Q: The target is a DUF7041 domain-containing protein from Araneoidea, possibly just one domain of it.

Target sequence: MPIYNRADPALWFIMCECTFASSCLKLITESVTKFNYAVSGLPPEIASLVRNILTNPDKTDPYNHLKAGLLNRSSES

Starting minibinder: SQQRLQALKQFYRVLQKGLKAYKFVKKMKKDGDPEADAHIRAQLREARKVRRYVRRLIRRNPNLSPAERRQLAKIQRINRRIVRKFARLLN

Backbone model:
Amino acid sequence: MPIYNRADPALWFIMCECTFASSCLKLITESVTKFNYAVSGLPPEIASLVRNILTNPDKTDPYNHLKAGLLNRSSES
Amino acid sequence: SQQRLQALKQFYRVLQKGLKAYKFVKKMKKDGDPEADAHIRAQLREARKVRRYVRRLIRRNPNLSPAERRQLAKIQRINRRIVRKFARLLN
């Protein structure tokens, strides 16, 4: 799992997505599975920025909803 | 800038895992695994995102340090290898 990068969350998500693509097993293909993977990699201070998303995940696409929320609440570079 | 360099070094390690997956996916393809093409296409899709990200980062940051520039060049080289190898598996 890549270490979370506060300065460049977009890069961190690209790294996660490269990891999903490199899996030869179907463990990380569903949005819920990607969501759980990403949440496990968030430091507590970053998780607090998206607490509302973590407590009430999107029913249709929880991973991309989390990703958009995190990128929106973090500085863009 | 030390934070960015460390992130880029970590990124390179992630891409190395992607390149190592090539041998497993190649075997899946040769064994007729119906999921092989989906894995190949996922790898190519992500490699294109990587290429766009690196091009944008260089364009938007003219003052990259020499160490950052070297690390980005390594990322570009391994990413081009990933594209070449996985694209060859499709045809």
């Amino acid at each position: 799992m890549p270490i979370y990068n506060r300065a460049d969350p977009a890069l961190w998500f690209i790294m996660c997505e490269c990891t999903f693509a490199s899996s030869c097993l179907k463990l990380i293909t569903e949005s819920v599975t990607k969501f759980n993977y990403a949440v496990s990699g968030l430091p507590p201070e970053i998780a607090s920025l998206v607490r509302n998303i973590l407590t009430n995940p999107d029913k249709t696409d929880p991973y991309n909803h989390l990703k958009a929320g995190l990128l929106n609440r973090s500085s863009e570079s | 800038s030390q934070q960015r360099l460390q992130a880029l070094k970590q990124f390179y390690r992630v891409l190395q895992k992607g390149l190592k997956a090539y041998k497993f996916v190649k075997k899946m393809k040769k064994d007729g695994d119906p999921e092989a093409d989906a894995h190949i296409r996922a790898q190519l899709r992500e490699a294109r995102k990587v290429r766009r990200y690196v091009r944008r980062l260089i364009r938007r940051n003219p003052n990259l340090s020499p160490a950052e520039r070297r690390q980005l060049a390594k990322i570009q080289r391994i990413n081009r290898r990933i594209v070449r190898k996985f694209a060859r598996l499709l045809n």

A: Nothing here is measured in a lab; structures and outcomes alike are computed predictions.

Q: On binder helix 1, Gln10 packs against target Pro2, Ile3 and Met15 and hydrogen-bonds to Ile3's backbone. Is Gln10→Tyr expected to weaken binding?

A: Yes, far weaker binding is predicted, with no reliable placement of the binder. A bulky ring probably cannot reproduce the amide's hydrogen bond. The starting design remains the incumbent.

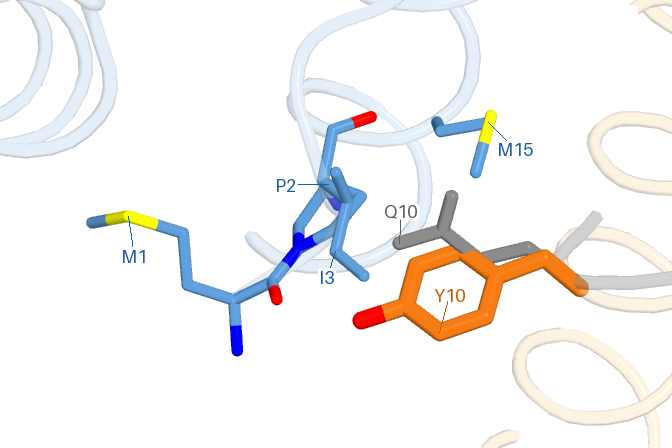
Gln10→Tyr overlaid on the earlier pose near target Pro2, Ile3 and Met15, with the old side chain gray, the new orange and target residues blue. These views use one predicted model apiece and draw its polar contacts as dashes; some don't hold up in repeat predictions, and the text doesn't count them.

Q: His39, on helix 2, grazes target Ala21 and Ser23. Does His39→Arg destabilize the association?

A: No, the modelled association is more stable, and this becomes the incumbent. Arg39 hydrogen-bonds to the backbone of target Ser23 and Leu25 and packs against Lys26 and Leu27, though binder Ala42 loses target Ala21. Arginine's length and hydrogen-bond donors seem suited to this loop.

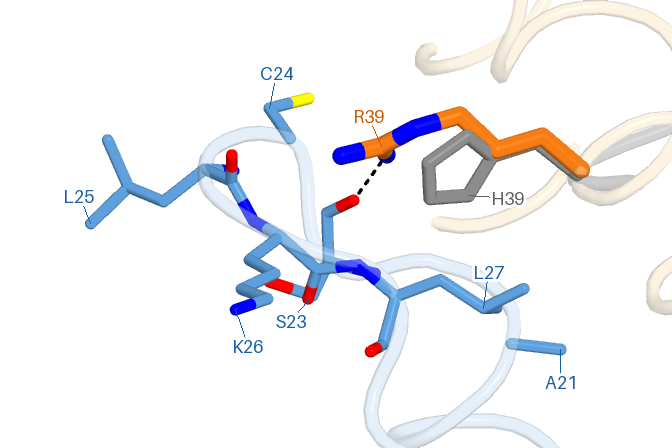
His39→Arg beside the target loop from Ser23 to Leu27.

Q: Ala42, on helix 2, now rests against target Leu27. What does Ala42→Leu do to predicted engagement?

A: Probably weakens it, so the incumbent stays. Leucine adds target Ala21, but binder Arg39 loses its Leu25 bond and Lys26 packing, suggesting that extra bulk crowds the arginine.

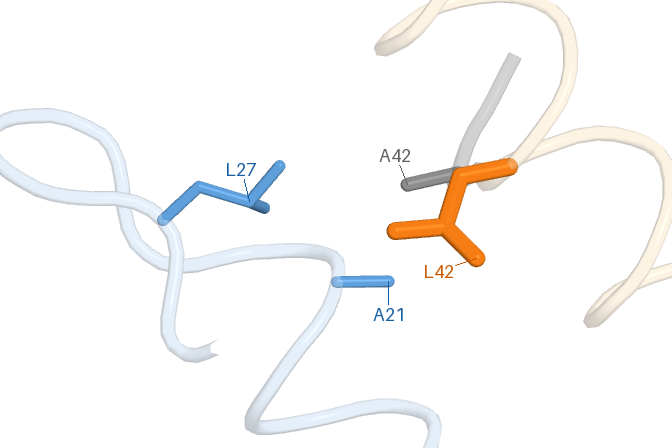
Ala42→Leu with target Ala21 and Leu27.

Q: Phe11, on helix 1, covers target Leu11, Ile14 and Met15. On helix 2, Gln43 hydrogen-bonds to target Ser22 and Ala21's backbone, and Val50 brushes target Ile14 and Cys18. What is the effect on computed affinity of Phe11→Tyr, Gln43→Leu and Val50→Met?

A: Strongly negative in the prediction, with no dependable pose, and all are dropped. Leucine cannot make glutamine's side-chain hydrogen bonds, but any of the mutations could be responsible.

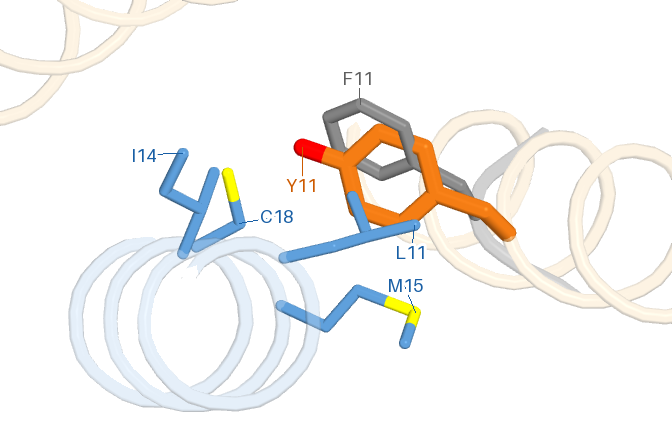
Phe11→Tyr overlaid on the earlier pose near target Leu11, Ile14 and Met15.

Q: On helix 1, Leu8 skims target Leu11 and Phe24 lies against target Cys24. Is a variant combining Leu8→Phe and Phe24→Lys with Ala42→Leu predicted to bind less well?

A: Yes, weaker binding is expected, and the incumbent holds. Phe8 packs against target Leu11 and Lys24 bonds to target Cys24's backbone. However, Arg39 loses the same contacts as with Leu42 alone, again suggesting crowding.

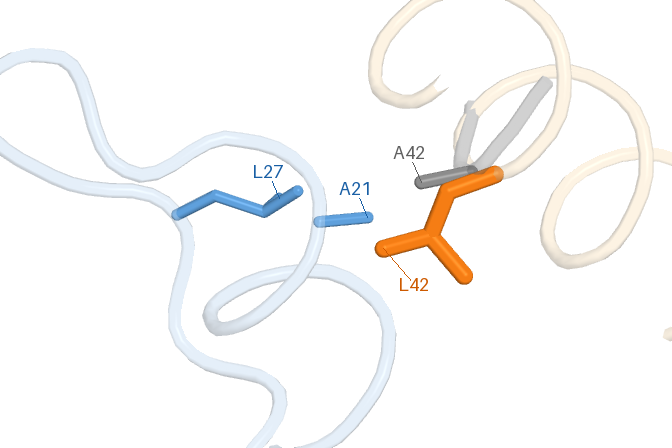
Ala42→Leu between target Ala21 and Leu27.

Q: Ala7, on helix 1, lightly touches target Asn5, Leu11 and Met15. Do Ala7→Glu, Leu8→Glu and Gln43→Tyr make the complex less stable?

A: Yes, far less by prediction, with no convincing pose, so none is kept. Acids near hydrophobic residues and target Asp8 may be costly, as may replacing the bonded Gln43.

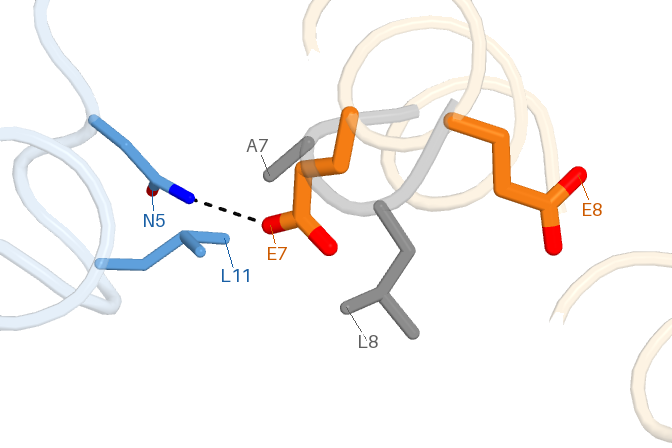
Ala7→Glu and Leu8→Glu near target Asn5 and Leu11.

Q: Arg39 and Ala42 contact the target loop, while Glu46, also on helix 2, packs against target Cys18 and the like-charged Glu17. Predict engagement with Arg39→Tyr, Ala42→Val and Glu46→Tyr.

A: Probably much weaker, and the set is discarded. The binder has no trustworthy placement. Losing arginine's backbone bonds is one plausible cause among several.

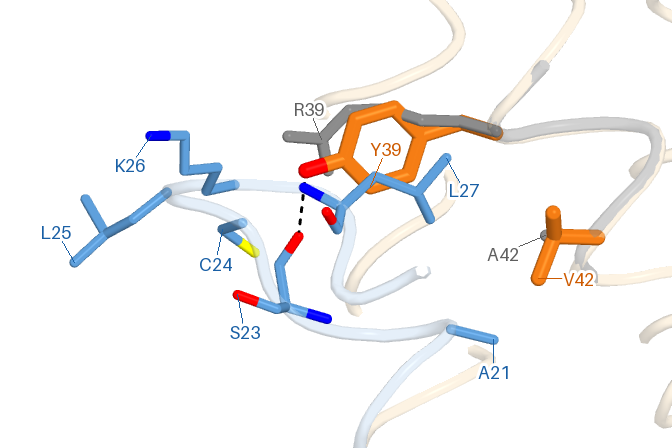
Arg39→Tyr and Ala42→Val by target Ala21 and Ser23 to Leu27.

Q: Phe11 still spans target Leu11, Ile14 and Met15. Is Phe11→Ile positive, negative or neutral for predicted affinity?

A: Negative, as computed, so phenylalanine stays. Isoleucine keeps only Met15, while binder Val14 gains target Cys18. That gain may be too little to offset the lost packing.

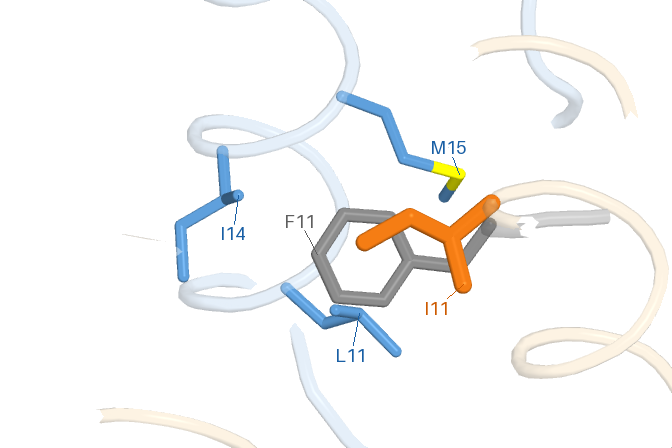
Phe11→Ile facing target Leu11, Ile14 and Met15.

Q: Arg4, on helix 1, has no lasting target contact. Is weaker binding expected from Arg4→Met?

A: Yes, much weaker binding is predicted, without a settled pose. The contacts do not explain this, and arginine stays.

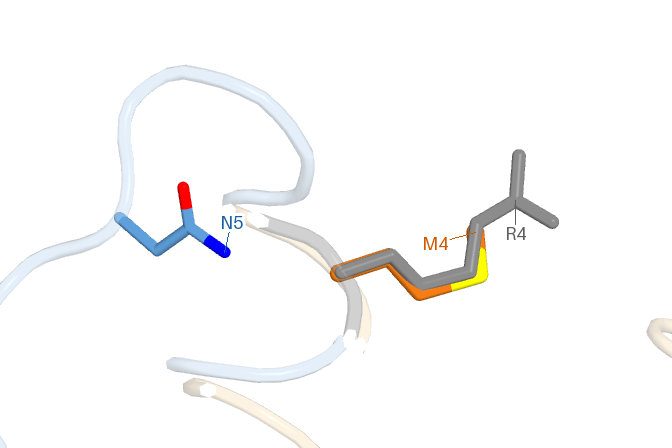
Arg4→Met overlaid on the earlier pose near target Asn5.

Q: Ala7 grazes target Asn5, Leu11 and Met15, helix 1's Ala21 grazes target Ser22 and Cys24, and helix 3's Arg69 makes no stable contact. Do Ala7→Ser, Ala21→Met and Arg69→Gln destabilize the association?

A: No, it is predicted to be more stable, and all enter the incumbent. Ser7 hydrogen-bonds to target Asn5, Met21 packs against target Ser22 and Cys24, and Gln69 stays clear. Arg39 gains a bond to target Cys24's backbone, while Phe24 and Gln43 lose packing. A small hydroxyl and a longer hydrophobic side chain may each fill a gap, though neither is isolated.

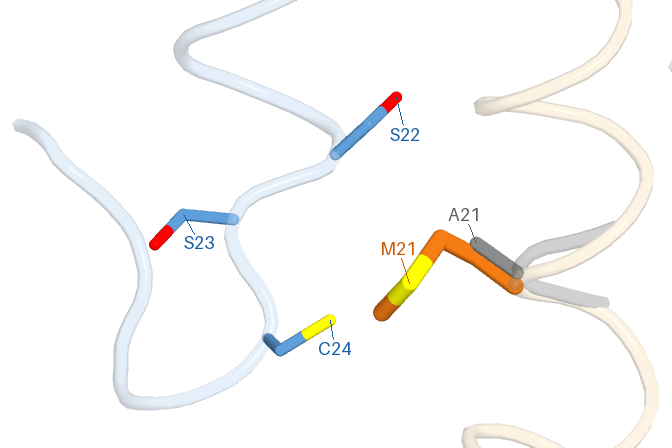
Ala21→Met with target Ser22, Ser23 and Cys24.

Q: Gln10 bonds to target Ile3, and Met21 touches target Ser22 and Cys24. Tyr53, on helix 2, bonds to target Asp8 and packs against target Leu11 and Ile14. What follows from Gln10→Phe, Met21→His and Tyr53→Trp?

A: Far weaker engagement is predicted, leaving the incumbent unchanged. His21 adds a bond to target Ser22's backbone, and Phe10 packs against target Met1, Pro2 and Met15. But the Ile3 and Asp8 bonds vanish, and ring packing apparently cannot replace them.

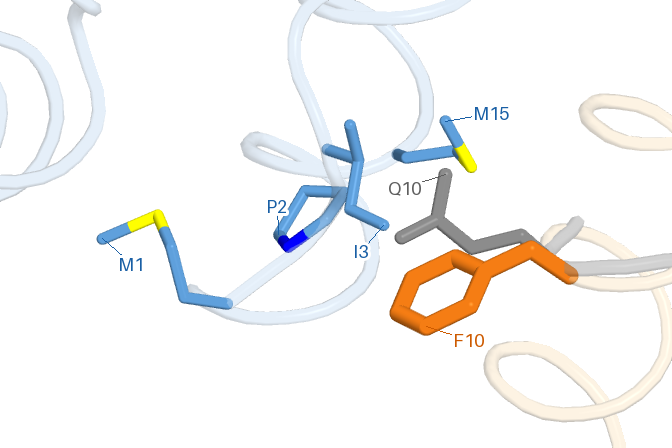
Gln10→Phe among target Met1, Pro2, Ile3 and Met15.

Q: Along helix 1, Phe11 covers target Leu11, Ile14 and Met15, Val14 meets Met15, and Phe24 now just brushes target Cys24. How do Phe11→Leu, Val14→Ile and Phe24→Arg affect modelled affinity?

A: Positively, in the prediction, making a new incumbent. Leu11 keeps only target Met15, Ile14 reaches both Met15 and Cys18, and Arg24 bonds to target Cys24's backbone. Ser7 gains target Leu11, while Gln10 and Met21 shed some packing. The gains may outweigh the ring's loss, but credit is shared.

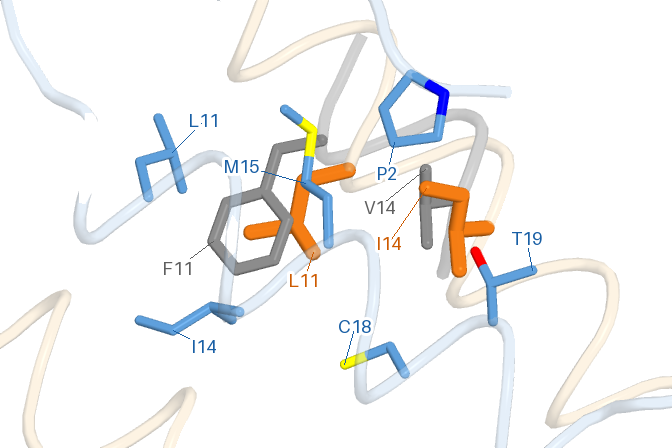
Phe11→Leu and Val14→Ile near target Leu11, Ile14, Met15 and Cys18.

Q: Arg24 and Arg39 bond to the backbone of target Cys24 and Ser23 respectively, and Glu46 lies against target Glu17 and Cys18. Is the variant with Arg24→Lys, Arg39→Ile and Glu46→Asp expected to bind less well?

A: Yes, far weaker binding is predicted, with no credible pose, so none carries forward. Isoleucine cannot donate arginine's bond, and aspartate keeps the charge with less reach; either might contribute.

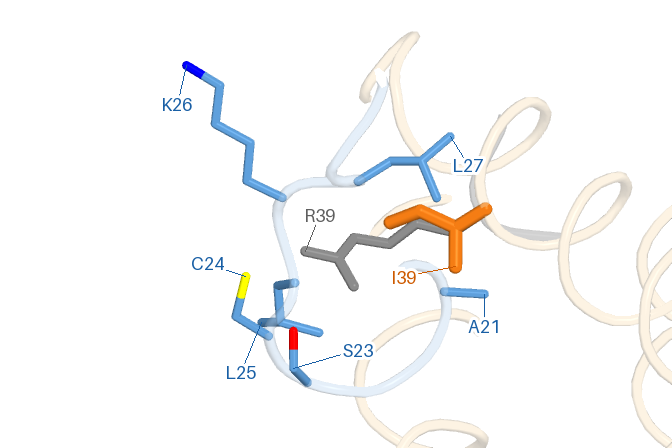
Arg39→Ile beside target Ser23 to Leu27.

Q: Arg39 also packs against target Leu27, whereas helix 3's Arg88 has no persistent contact. Do Arg39→His, Glu46→Gln and Arg88→Ala reduce stability?

A: Yes, the modelled association is much less stable, and the incumbent stands. His39 keeps Leu27 but loses the Ser23 bond, Gln46 packs as glutamate did, and Ala88 stays clear. The reversal at 39 is the likeliest cause, given its earlier solo result.

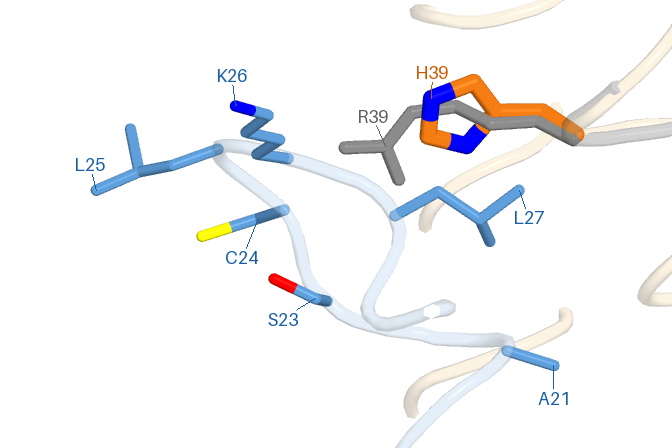
Arg39→His near target Ser23 and Leu27.

Q: Arg4 now skims target Asn5, binder Leu11 touches target Met15, and Glu46 touches target Glu17 and Cys18. Predict engagement for Arg4→Met, Leu11→Phe and Glu46→Ala.

A: Probably weaker, so these are set aside. Met4 packs against target Asp8, and Phe11 recovers target Leu11 and Ile14. Ala46 keeps only Cys18, while Ser7 and Met21 lose packing. Arg4→Met fared badly alone and may contribute here.

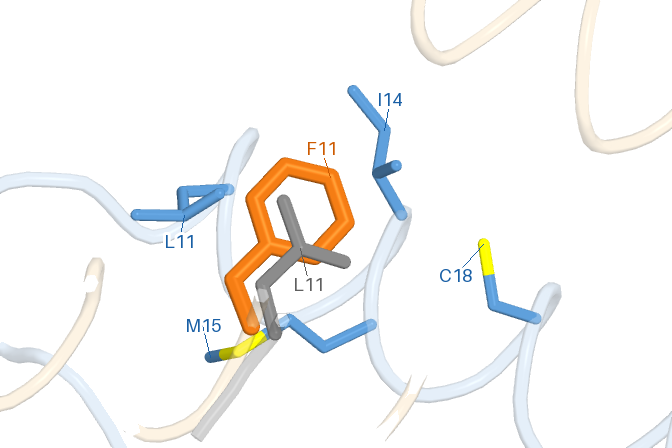
Leu11→Phe with target Leu11, Ile14, Met15 and Cys18.

Q: Ser7 bonds to target Asn5 and packs against target Leu11. Which way does Ser7→Leu move computed affinity?

A: Down, by prediction, and serine stays. Leucine touches target Ile3, Asn5, Leu11 and Met15 but forfeits the hydrogen bond, which seems worth more than wider packing.

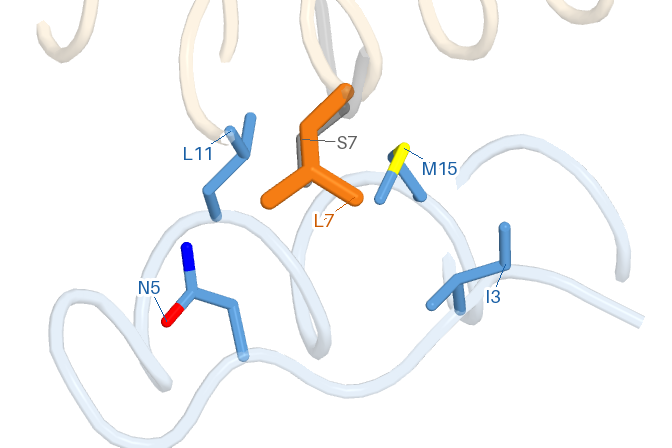
Ser7→Leu among target Ile3, Asn5, Leu11 and Met15.

Q: Binder Ile14 packs against target Met15 and Cys18, helix 1's Gly18 grazes target Ser22, and Val50 grazes target Ile14 and Cys18. Are Ile14→Val, Gly18→His and Val50→Ser predicted to weaken binding?

A: Yes, much weaker binding is expected, and the incumbent remains. Val14 and Ser50 both lose target Cys18, His18 makes only glancing contacts, and Gln43 loses its bond to target Ser22. Thinner hydrophobic cover and that broken bond may both matter.

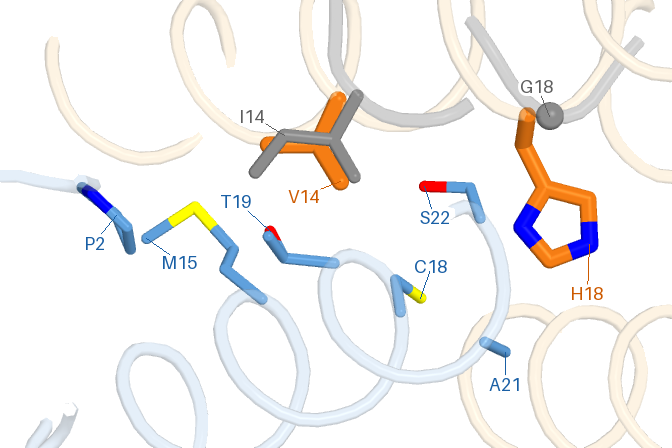
Ile14→Val and Gly18→His near target Met15, Cys18 and Ser22.

Q: Binder Ile14 and Glu46 both meet target Cys18, and Arg39 holds target Ser23. Do Ile14→Thr, Arg39→Leu and Glu46→Asp destabilize the complex?

A: Yes, severely in the prediction, with no reliable pose, and none is retained. Threonine brings polarity to a hydrophobic contact and leucine cannot make arginine's bond, though the causes are inseparable.

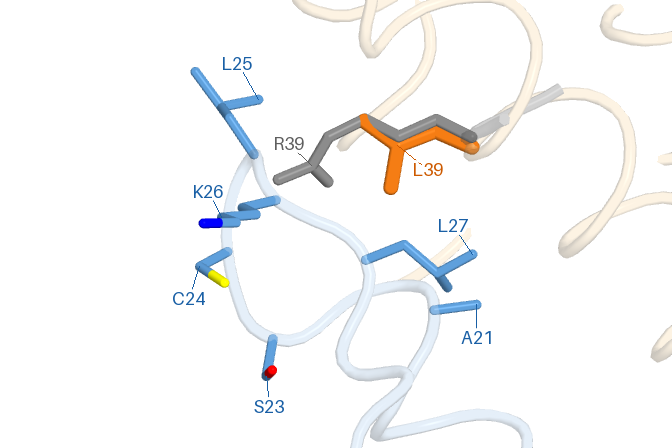
Arg39→Leu beside target Ser23 to Leu27.

Q: Lys20, on helix 1, and Asn61, in a binder loop, lack consistent contacts, while Glu46 sits against target Glu17 and Cys18. What do Lys20→Ala, Glu46→Ala and Asn61→His do to predicted engagement?

A: Probably weaken it, so the incumbent stays. Ala20 and His61 remain clear, and Ala46 keeps only Cys18. Glutamate's packing may outweigh its charge repulsion, though the other mutations could act indirectly.

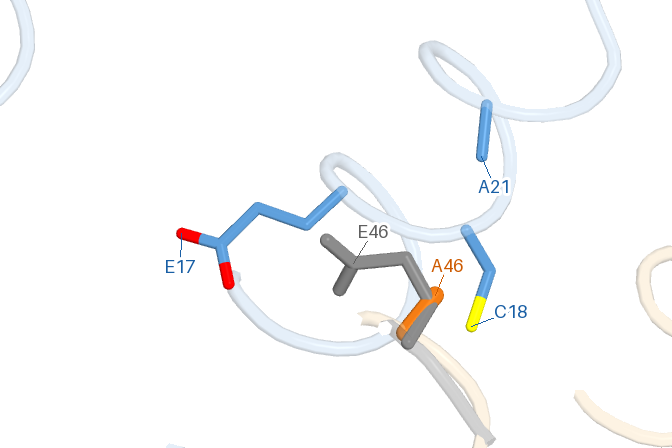
Glu46→Ala with target Glu17, Cys18 and Ala21.

Q: Which design is best overall?

A: The incumbent carrying Ala7→Ser, Phe11→Leu, Val14→Ile, Ala21→Met, Phe24→Arg, His39→Arg and Arg69→Gln. It is predicted to bind far better than the start, with a confidently modelled interface.

Final sequence: SQQRLQSLKQLYRILQKGLKMYKRVKKMKKDGDPEADARIRAQLREARKVRRYVRRLIRRNPNLSPAEQRQLAKIQRINRRIVRKFARLLN

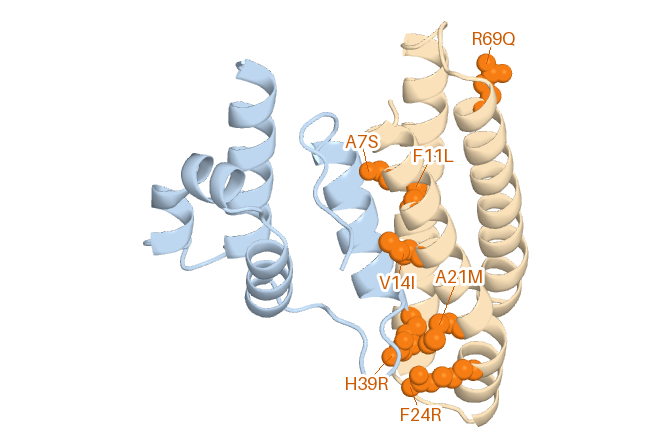
The final complex, with the target pale blue, the binder pale orange and side chains that differ from the start as orange spheres.

Q: What does this target want from a binder?

A: The predictions favor a hydrophobic center surrounded by hydrogen bonds. On helix 1, binder Leu11 and Ile14 cover target Met15, with Ile14 reaching Cys18, and Met21 meets target Cys24. Small, polar Ser7 bonds to target Asn5, Gln10's amide to Ile3's backbone, and Arg24 to Cys24's backbone.

On helix 2, the best-supported gain is Arg39, a long donor reaching the target loop's backbone, with a small Ala42 beside it. Gln43 bonds to target Ala21 and Ser22, Lys49 forms a salt bridge with target Glu17, and Tyr53 combines a bond to target Asp8 with hydrophobic packing. Lys49 is never varied, and several other choices appear only in combinations.

The predictions disfavor aromatic rings at 10, leucine at 7 or 42, and replacing Arg39 or Arg4. Every variant altering Glu46 also fares worse despite its like-charged neighbor, although none changes it alone. Extra packing is generally a poor trade here when it costs a hydrogen bond.